# A nanobody against a DUF5615 domain protein

The starting design was a 114-residue nanobody (VHH) with no reliably predicted placement on its target, a DUF5615 domain-containing protein from Hyphomicrobiales. All structures and binding outcomes here were computed by a model, and none was measured.

Target sequence: MNLDFLIDECLHRRLVDLAAARGHLAEHVVRLGLAGTPDGLIAGAAVGRGAVLVTNNRRDFRRIYARLPRHPGLAVIVPNGPLALQARLFEGLMIHLEDHAPADCLVEIDAAGAVTLEPWSAARSD

Starting binder: QVQLQESGGGLVQAGGSLRLSCAASGSLSSMPFAGWYRQAPGKQREFVAISNSEESFAAGSVKGRFTISRDNAKNTVYLQMNSLEPEDTAVYYCNVPYGGENYWGQGTQVTVSA

The two are predicted to dock like this:
């Protein structure tokens, strides 16, 4: 299954390579010329690309995505950490999402590698 | 469904200006996001500018020269292109994600002569 990821500025650009190694598309916001872009417009870029946004900024992006009618998914790597931790957790995240569609969901992976996936549509009372 | 129609392209001298328009029609009640992309011959489609209801942002290569704006009453998004350079020559596409789908226009050609 081919996914598409947009990697937020707070995460290492080498995560793009990990996605490619698993047969996914990915790009980093800095490479797209989006460095310094307000979070609401980063979300817009992810939606327009059809990409799952990957970030460690849970609070701001949860608020933004809660107001979107539809989206490809928000994936949060909960802990801050060096590339080695980011890579391990991103790998676990991708493995989970290959079997569980992320669209319209909040997906989180914690420091232990536990993945949760929650649909927003149930929370918004559409 | 949603249809997008770009217009406003053409031939312009370096240093000149153009205003692109993208009119959205069909089953569309709002445009949470709207954006402009471009593709030069032999290159990948690249991001130019994006807006939501509150903010806008332009790619670094066009920042300060291009401005995205919108008229929600007409479901239309614009790209004001100033200080045009030959490197801006491309087909410009608008993009409106809506209802879980990504909609694209047919494109409008912009050619900037030296």
């Amino acid at each position: 299954m081919n996914l598409d990821f947009l990697i937020d500025e707070c995460l290492h650009r080498r995560l793009v390579d990990l996605a490619a190694a698993r047969g996914h598309l990915a790009e980093h916001v800095v490479r797209l010329g989006l460095a310094g872009t307000p979070d609401g417009l980063i979300a817009g870029a992810a939606v327009g690309r059809g990409a799952v946004l990957v970030t460690n900024n849970r609070r701001d992006f949860r608020r933004i995505y809660a107001r979107l009618p539809r989206h490809p998914g928000l994936a949060v790597i909960v802990p801050n950490g060096p590339l080695a931790l980011q890579a391990r957790l991103f790998e676990g995240l991708m493995i989970h999402l290959e079997d569980h569609a992320p669209a319209d969901c909040l997906v989180e992976i914690d420091a232990a590698g536990a993945v949760t996936l929650e649909p927003w549509s149930a929370a918004r009372s559409d | 469904q949603v249809q997008l129609q770009e217009s406003g392209g053409g031939l312009v001298q370096a240093g000149g200006s153009l205003r692109l328009s993208c009119a959205a029609s069909g089953s569309l009640s709002s445009m949470p996001f709207a954006g402009w992309y471009r593709q030069a011959p032999g290159k990948q489609r690249e991001f130019v500018a994006i807006s939501n209801s509150e903010e806008s942002f332009a790619a670094g290569s066009v920042k300060g020269r291009f401005t995205i704006s919108r008229d929600n009453a007409k479901n239309t998004v614009y790209l004001q292109m100033n200080s045009l350079e030959p490197e801006d020559t491309a087909v410009y596409y608008c993009n409106v994600p809506y209802g879980g789908e990504n909609y694209w226009g047919q494109g409008t050609q912009v050619t900037v002569s030296a």

Residues are numbered sequentially along each chain, with no antibody numbering scheme. Every swap was in the binder, and each mutant was built on and compared with the incumbent, the best design up to that point.

## CDR2 and its neighbouring loops

Following F33->M in CDR1 and F57->L in CDR2, the first mutant was predicted to bind worse than the starting design. Both swaps replaced an aromatic ring with a flexible hydrophobic side chain. Neither design settled convincingly on the target, so no contact explained the decline.

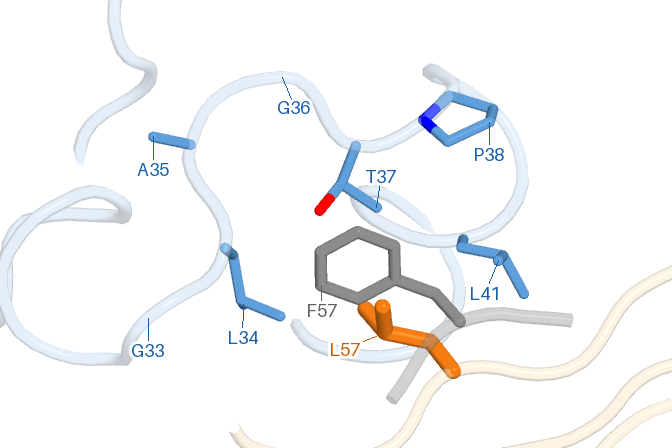
F57->L near target L34, T37 and L41, with the old side chain gray, the new one orange and target residues blue. In every panel, a dashed line is a polar contact in that particular model; the description keeps to bonds found in a majority of the models.

Given F57->D alone, the binder was expected to bind far better. A well-defined complex appeared, in which D57 lay against target L34 and hydrogen-bonded to target T37. A short carboxylate can accept a hydrogen bond where phenylalanine cannot, which plausibly helped anchor CDR2 on this target loop. This mutant became the incumbent.

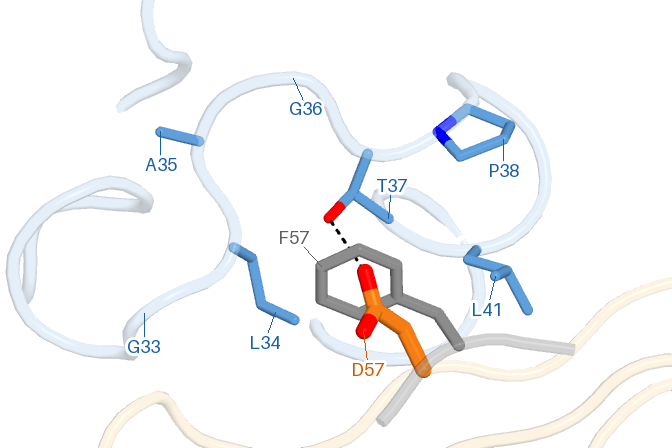
F57->D beside target L34, T37 and L41.

The next mutant tried D57->N with P97->A in CDR3, and modelled binding dropped steeply. D57 had gripped target L34 and T37, and P97 had rested on target V47 and G48. With the charge gone from one and the ring from the other, the binder had no dependable position. Either loss could have been responsible.

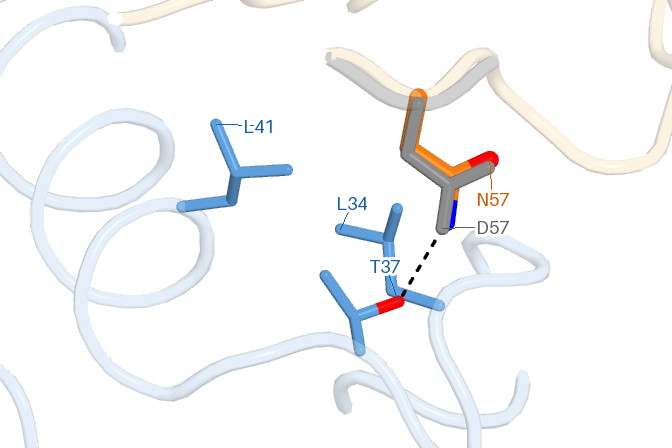
D57->N with target L34, T37 and L41.

Following S51->Y and A58->D, both in CDR2, predicted binding was far worse. S51 had only grazed target L41, and A58 had brushed target G33 and L34. Added bulk or charge may have disturbed the loop, but the mutant's placement was too uncertain to tell.

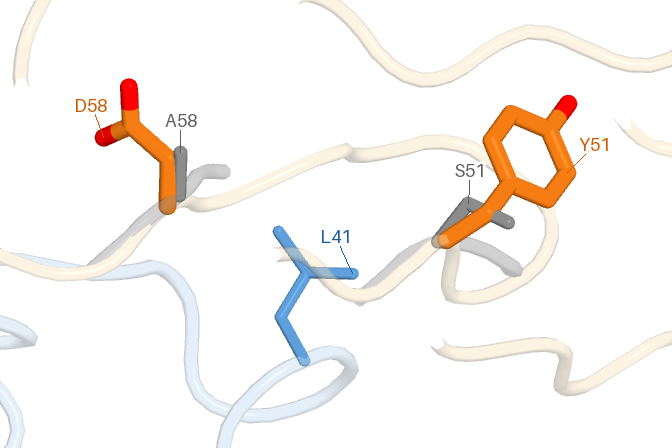
A58->D and S51->Y near target L41, with the mutant laid onto the earlier pose.

## The binder face from CDR1 to CDR3

With F33->Y, the binder was expected to bind worse. F33 had lain across target A43, G44 and V47 on a helix and reached target L68 in a loop. Tyrosine kept the helix contacts and added a hydrogen bond to the backbone of target G40, but lost L68. The new bond apparently did not repay the lost hydrophobic contact.

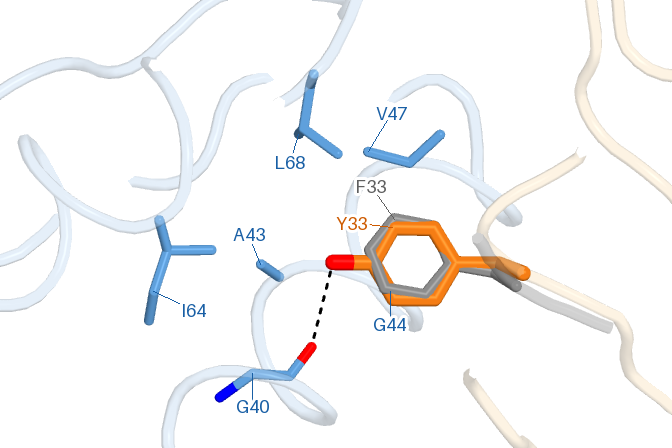
F33->Y among target G40, A43, G44, V47 and L68.

When N52->D and D57->F were tried in CDR2, computed binding fell sharply and the complex became ill-defined. N52 had leaned on target L41, an unpromising partner for a charge. The other swap restored the starting phenylalanine, removing the group that bonded to target T37, and that alone could have accounted for the fall.

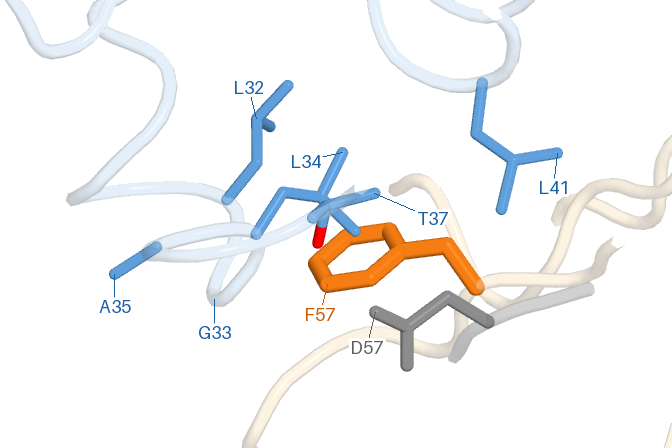
D57->F near target L34, T37 and L41, with the mutant laid onto the earlier pose.

Following S51->Y and the CDR3 swap N102->L, the target was predicted to be bound far worse. N102 had hydrogen-bonded to the backbone of target V47 and G48, which a leucine side chain cannot do. No reliable complex remained. Tyrosine at binder position 51 had now featured in two poor mutants, though never alone.

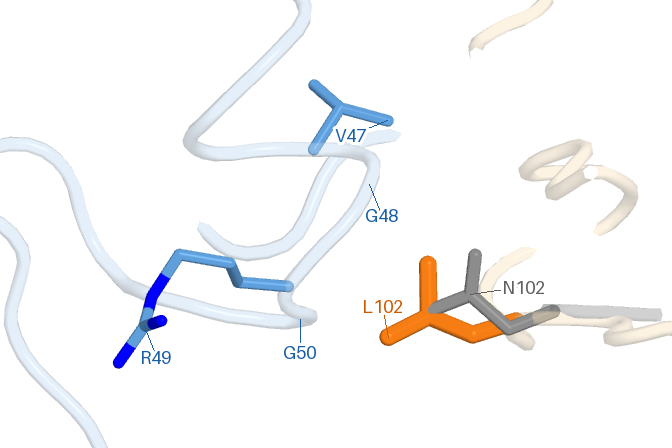
N102->L beside target V47, G48 and R49.

Given F33->W and the CDR3 swap G99->Q, the binder was expected to bind better. Like tyrosine, W33 hydrogen-bonded to the backbone of target G40, but it also retained all of phenylalanine's partners: target A43, G44, V47 and L68. The larger indole seemed able to do both jobs. Q99 only skimmed target R70, as glycine had, so the contacts pointed to tryptophan, although the swaps were not separated. Both passed into the new incumbent.

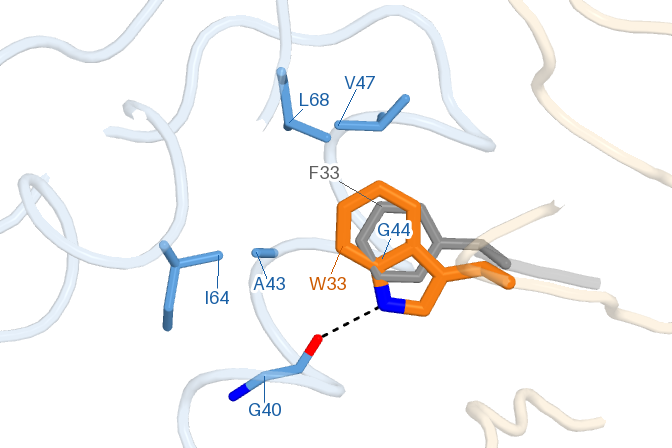
F33->W among target G40, A43, G44, V47 and L68.

Another mutant tried I50->F in CDR2 with Q99->I, and modelled binding dropped a long way, leaving no trustworthy placement. I50 had fitted against target L41 and G44, where a rigid ring may have been too large. Q99 had been marginal beside target R70, but its replacement could not be cleared of blame.

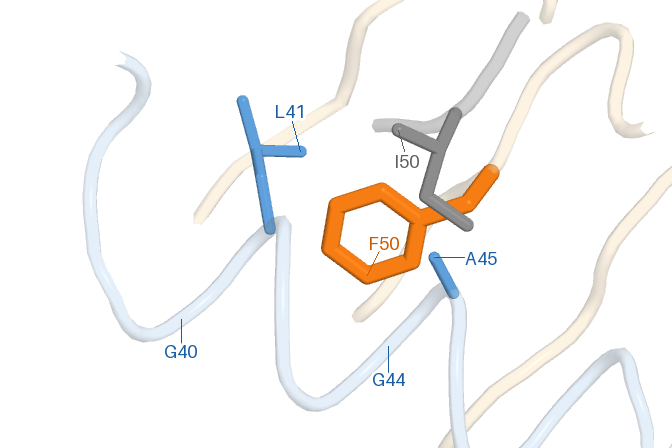
I50->F facing target G40, L41, G44 and A45.

Following I50->R alone, predicted binding was far worse, and the binder again failed to settle. Arginine put a long, charged side chain where isoleucine had met the nonpolar surface of target L41 and G44. Both replacements at this position were consistent with a need for a compact hydrophobic residue.

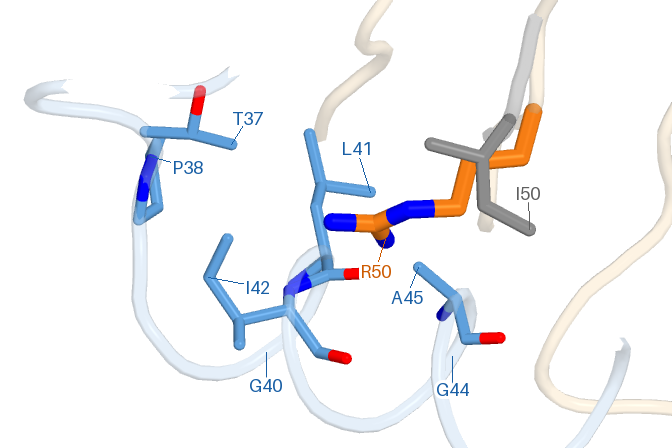
I50->R near target L41, G44 and A45, with the mutant laid onto the earlier pose.

With P32->I in CDR1, the binder was expected to bind about as well as before. Proline had only brushed target L68, and isoleucine made no consistent contact, suggesting that this position contributed little. The incumbent stayed.

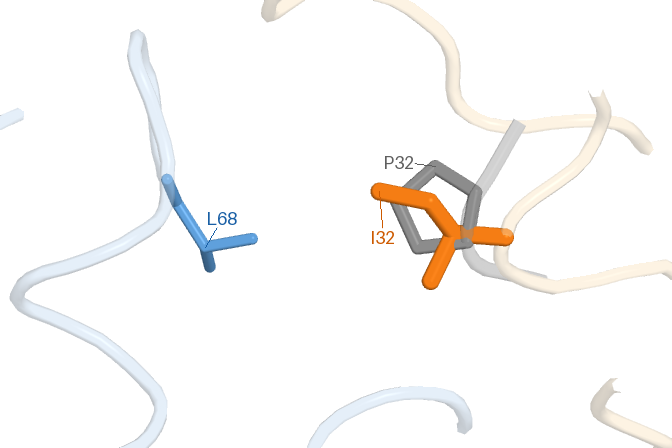
P32->I near target L68.

## The CDR2 tip and surrounding positions

When E55->T was tried in CDR2, computed binding dropped steeply. E55 had stretched across target P38 and L41, and with the shorter threonine the model found no firm placement. This incumbent may have relied on glutamate's reach to hold its position.

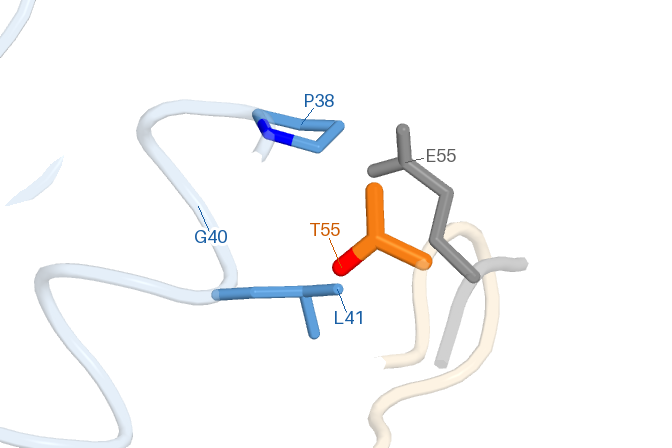
E55->T near target P38, G40 and L41, with the mutant laid onto the earlier pose.

Following A34->V in CDR1 and N52->D, predicted binding was far worse and the arrangement uncertain. Binder A34 had made no lasting target contact, so valine might have acted through the nanobody's own packing. Aspartate again replaced the neutral N52 beside target L41, and again a second swap obscured its effect.

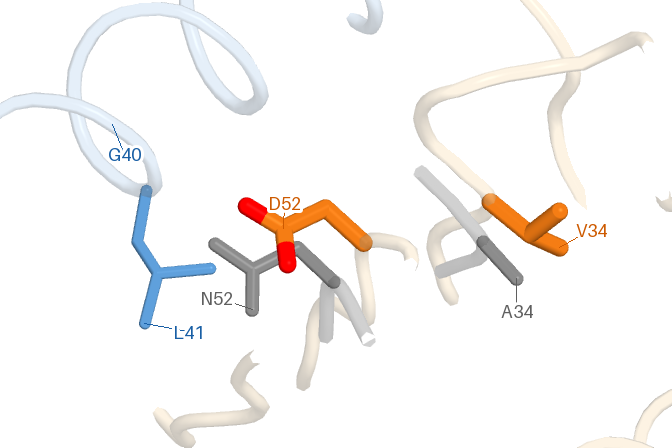
N52->D and A34->V, with target G40 and L41.

Given E55->T together with P97->Y, the binder was expected to bind far better. Proline had by then touched only target V47. Y97 kept that contact, extended to target L68 and hydrogen-bonded to the backbone of target R70, using both its ring and its capacity for polar bonding. T55 retained target L41 but not P38, and binder N102 lost its hold on target G48.

Because E55->T alone had done badly on the same incumbent, tyrosine was the likely source of the gain, perhaps by making glutamate's reach unnecessary. Both swaps were carried forward.

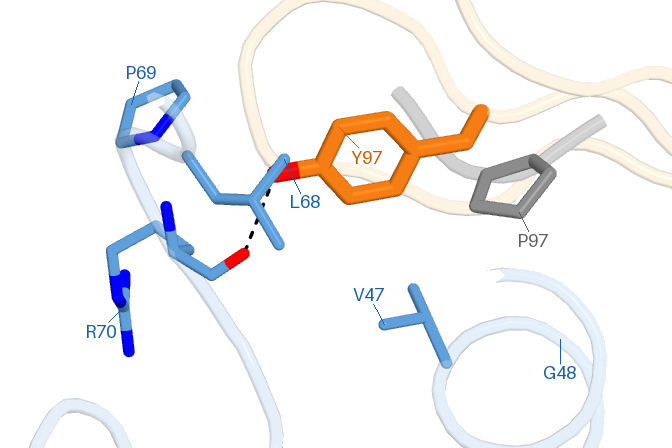
P97->Y among target V47, G48, L68, P69 and R70.

The next mutant tried T55->L with its neighbour S56->D, and modelled binding fell sharply. T55 had rested on target L41, which S56 had grazed. The binder now sat differently, with L55 against target L83 and A84 and D56 just reaching A84. These contacts replaced the earlier ones instead of adding to them.

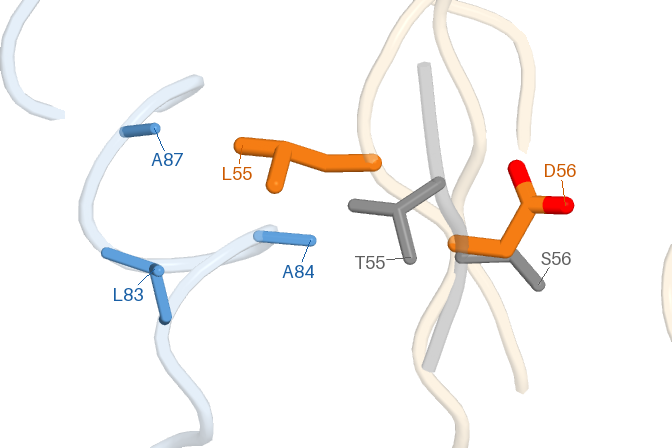
T55->L and S56->D near target L83, A84 and A87, with the old binder laid onto the new pose.

Following T55->I alone, the target was predicted to be bound worse. The binder again shifted, and I55 left target L41 for L83 and A84. Together with the leucine mutant, this suggested that a larger, purely hydrophobic side chain here encouraged a competing, less favorable arrangement.

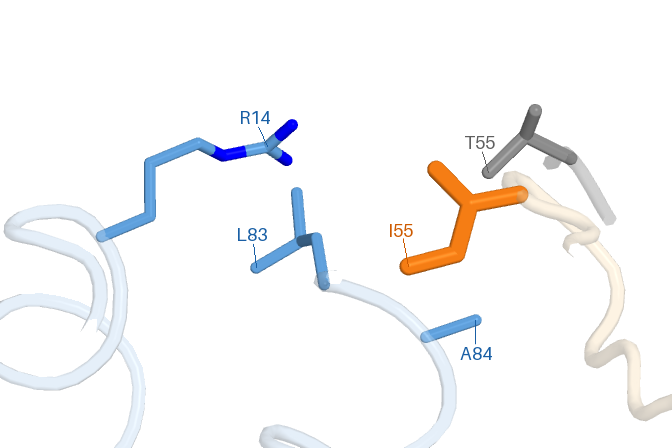
T55->I near target R14, L83 and A84, with the old binder laid onto the new pose.

With T55->S, the binder was expected to bind much as before. Serine made only glancing contact with target P38 and L41, where threonine had pressed on L41. With Y97 present, close packing here appeared dispensable. The incumbent kept T55.

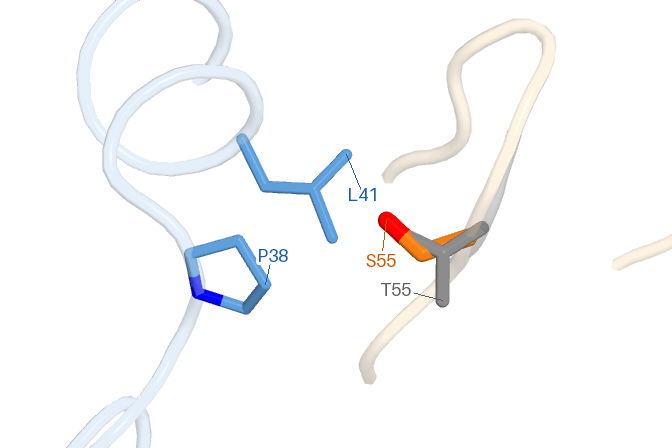
T55->S beside target P38 and L41.

When N95->R and G100->H were tried in CDR3, computed binding dropped heavily and the placement became unreliable. N95 had been in faint contact with target G48, and G100 with target P69 and R70. Both replacements were larger, and arginine added positive charge near a target surface that already carried arginines. Crowding, repulsion or lost loop flexibility could each have contributed.

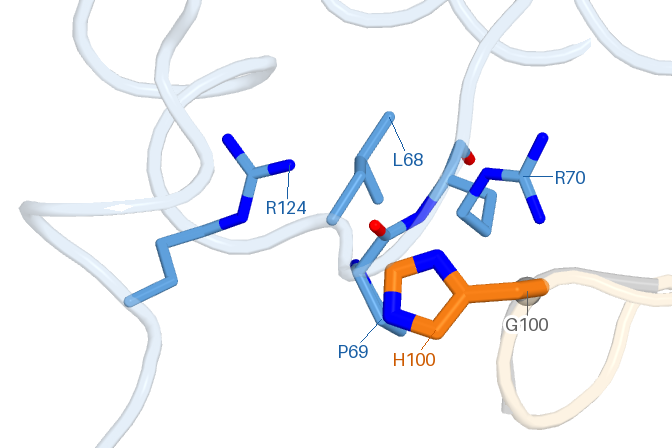
G100->H near target L68, P69 and R70, with the mutant laid onto the earlier pose.

Following T55->P and N102->R, predicted binding was far worse. R102 traded asparagine's backbone bond to target V47 for packing and backbone bonds at target G48 and R49. P55, however, made no stable contact. Binder D57 also lost target L34 and T37, and framework G60 lost its backbone bond to target L32. Proline may have distorted CDR2, or arginine may have tilted the binder; either way, the new CDR3 contacts did not compensate.

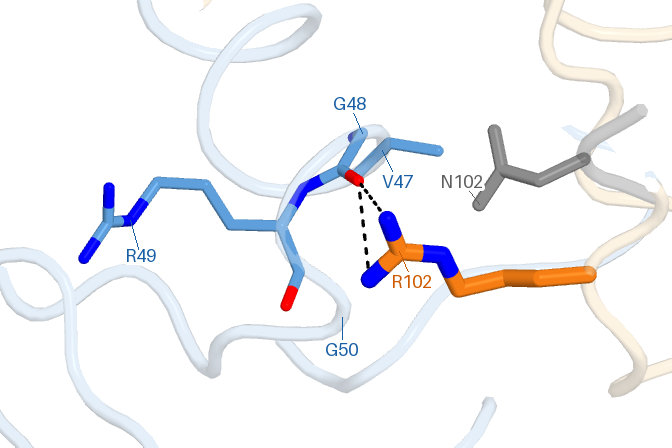
N102->R beside target V47, G48 and R49.

## What the target wants from a binder

The best design overall carried F33->W, E55->T, F57->D, P97->Y and G99->Q. It had a confidently modelled interface and was predicted to bind far better than the start.

Final binder: QVQLQESGGGLVQAGGSLRLSCAASGSLSSMPWAGWYRQAPGKQREFVAISNSETSDAAGSVKGRFTISRDNAKNTVYLQMNSLEPEDTAVYYCNVYYQGENYWGQGTQVTVSA

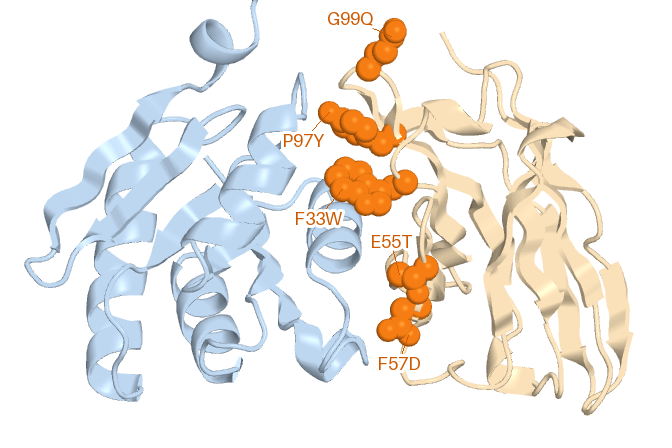
The final complex, with the target pale blue, the binder pale orange and side chains that differ from the start as orange spheres.

The predictions favored a binder that covered the largely nonpolar target helix from G40 to G48 and bonded to the loops on either side. On one side, they favored aspartate at binder position 57, against target L34 and T37, the clearest gain from a single swap. The framework supported it: binder F47 met target L34, while binder G60 and K63 bonded to the backbone of target L32 and G33, respectively.

On the other side, they favored large aromatics able to hydrogen-bond, though both arrived in paired swaps. Binder W33 bonded to the backbone of target G40 and covered target A43, G44, V47, I64 and L68. Binder Y97 shared target V47 and L68 and bonded to the backbone of target R70. Nearby, binder Y37 lay on target G48, and binder N102 bonded to the backbone of target V47.

Around target L41, the predictions favored modest side chains on the binder: hydrophobic I50, neutral N52 and, once Y97 was present, threonine or serine at 55. They argued against arginine at 50, larger hydrophobic residues at 55 and tyrosine at 33. Bulk at 50, 51, 95 or 100, aspartate at 52, proline at 55 and replacements for N102 were suspect, but were seen only alongside other swaps. An added hydrogen bond did not help when existing contacts were lost with it.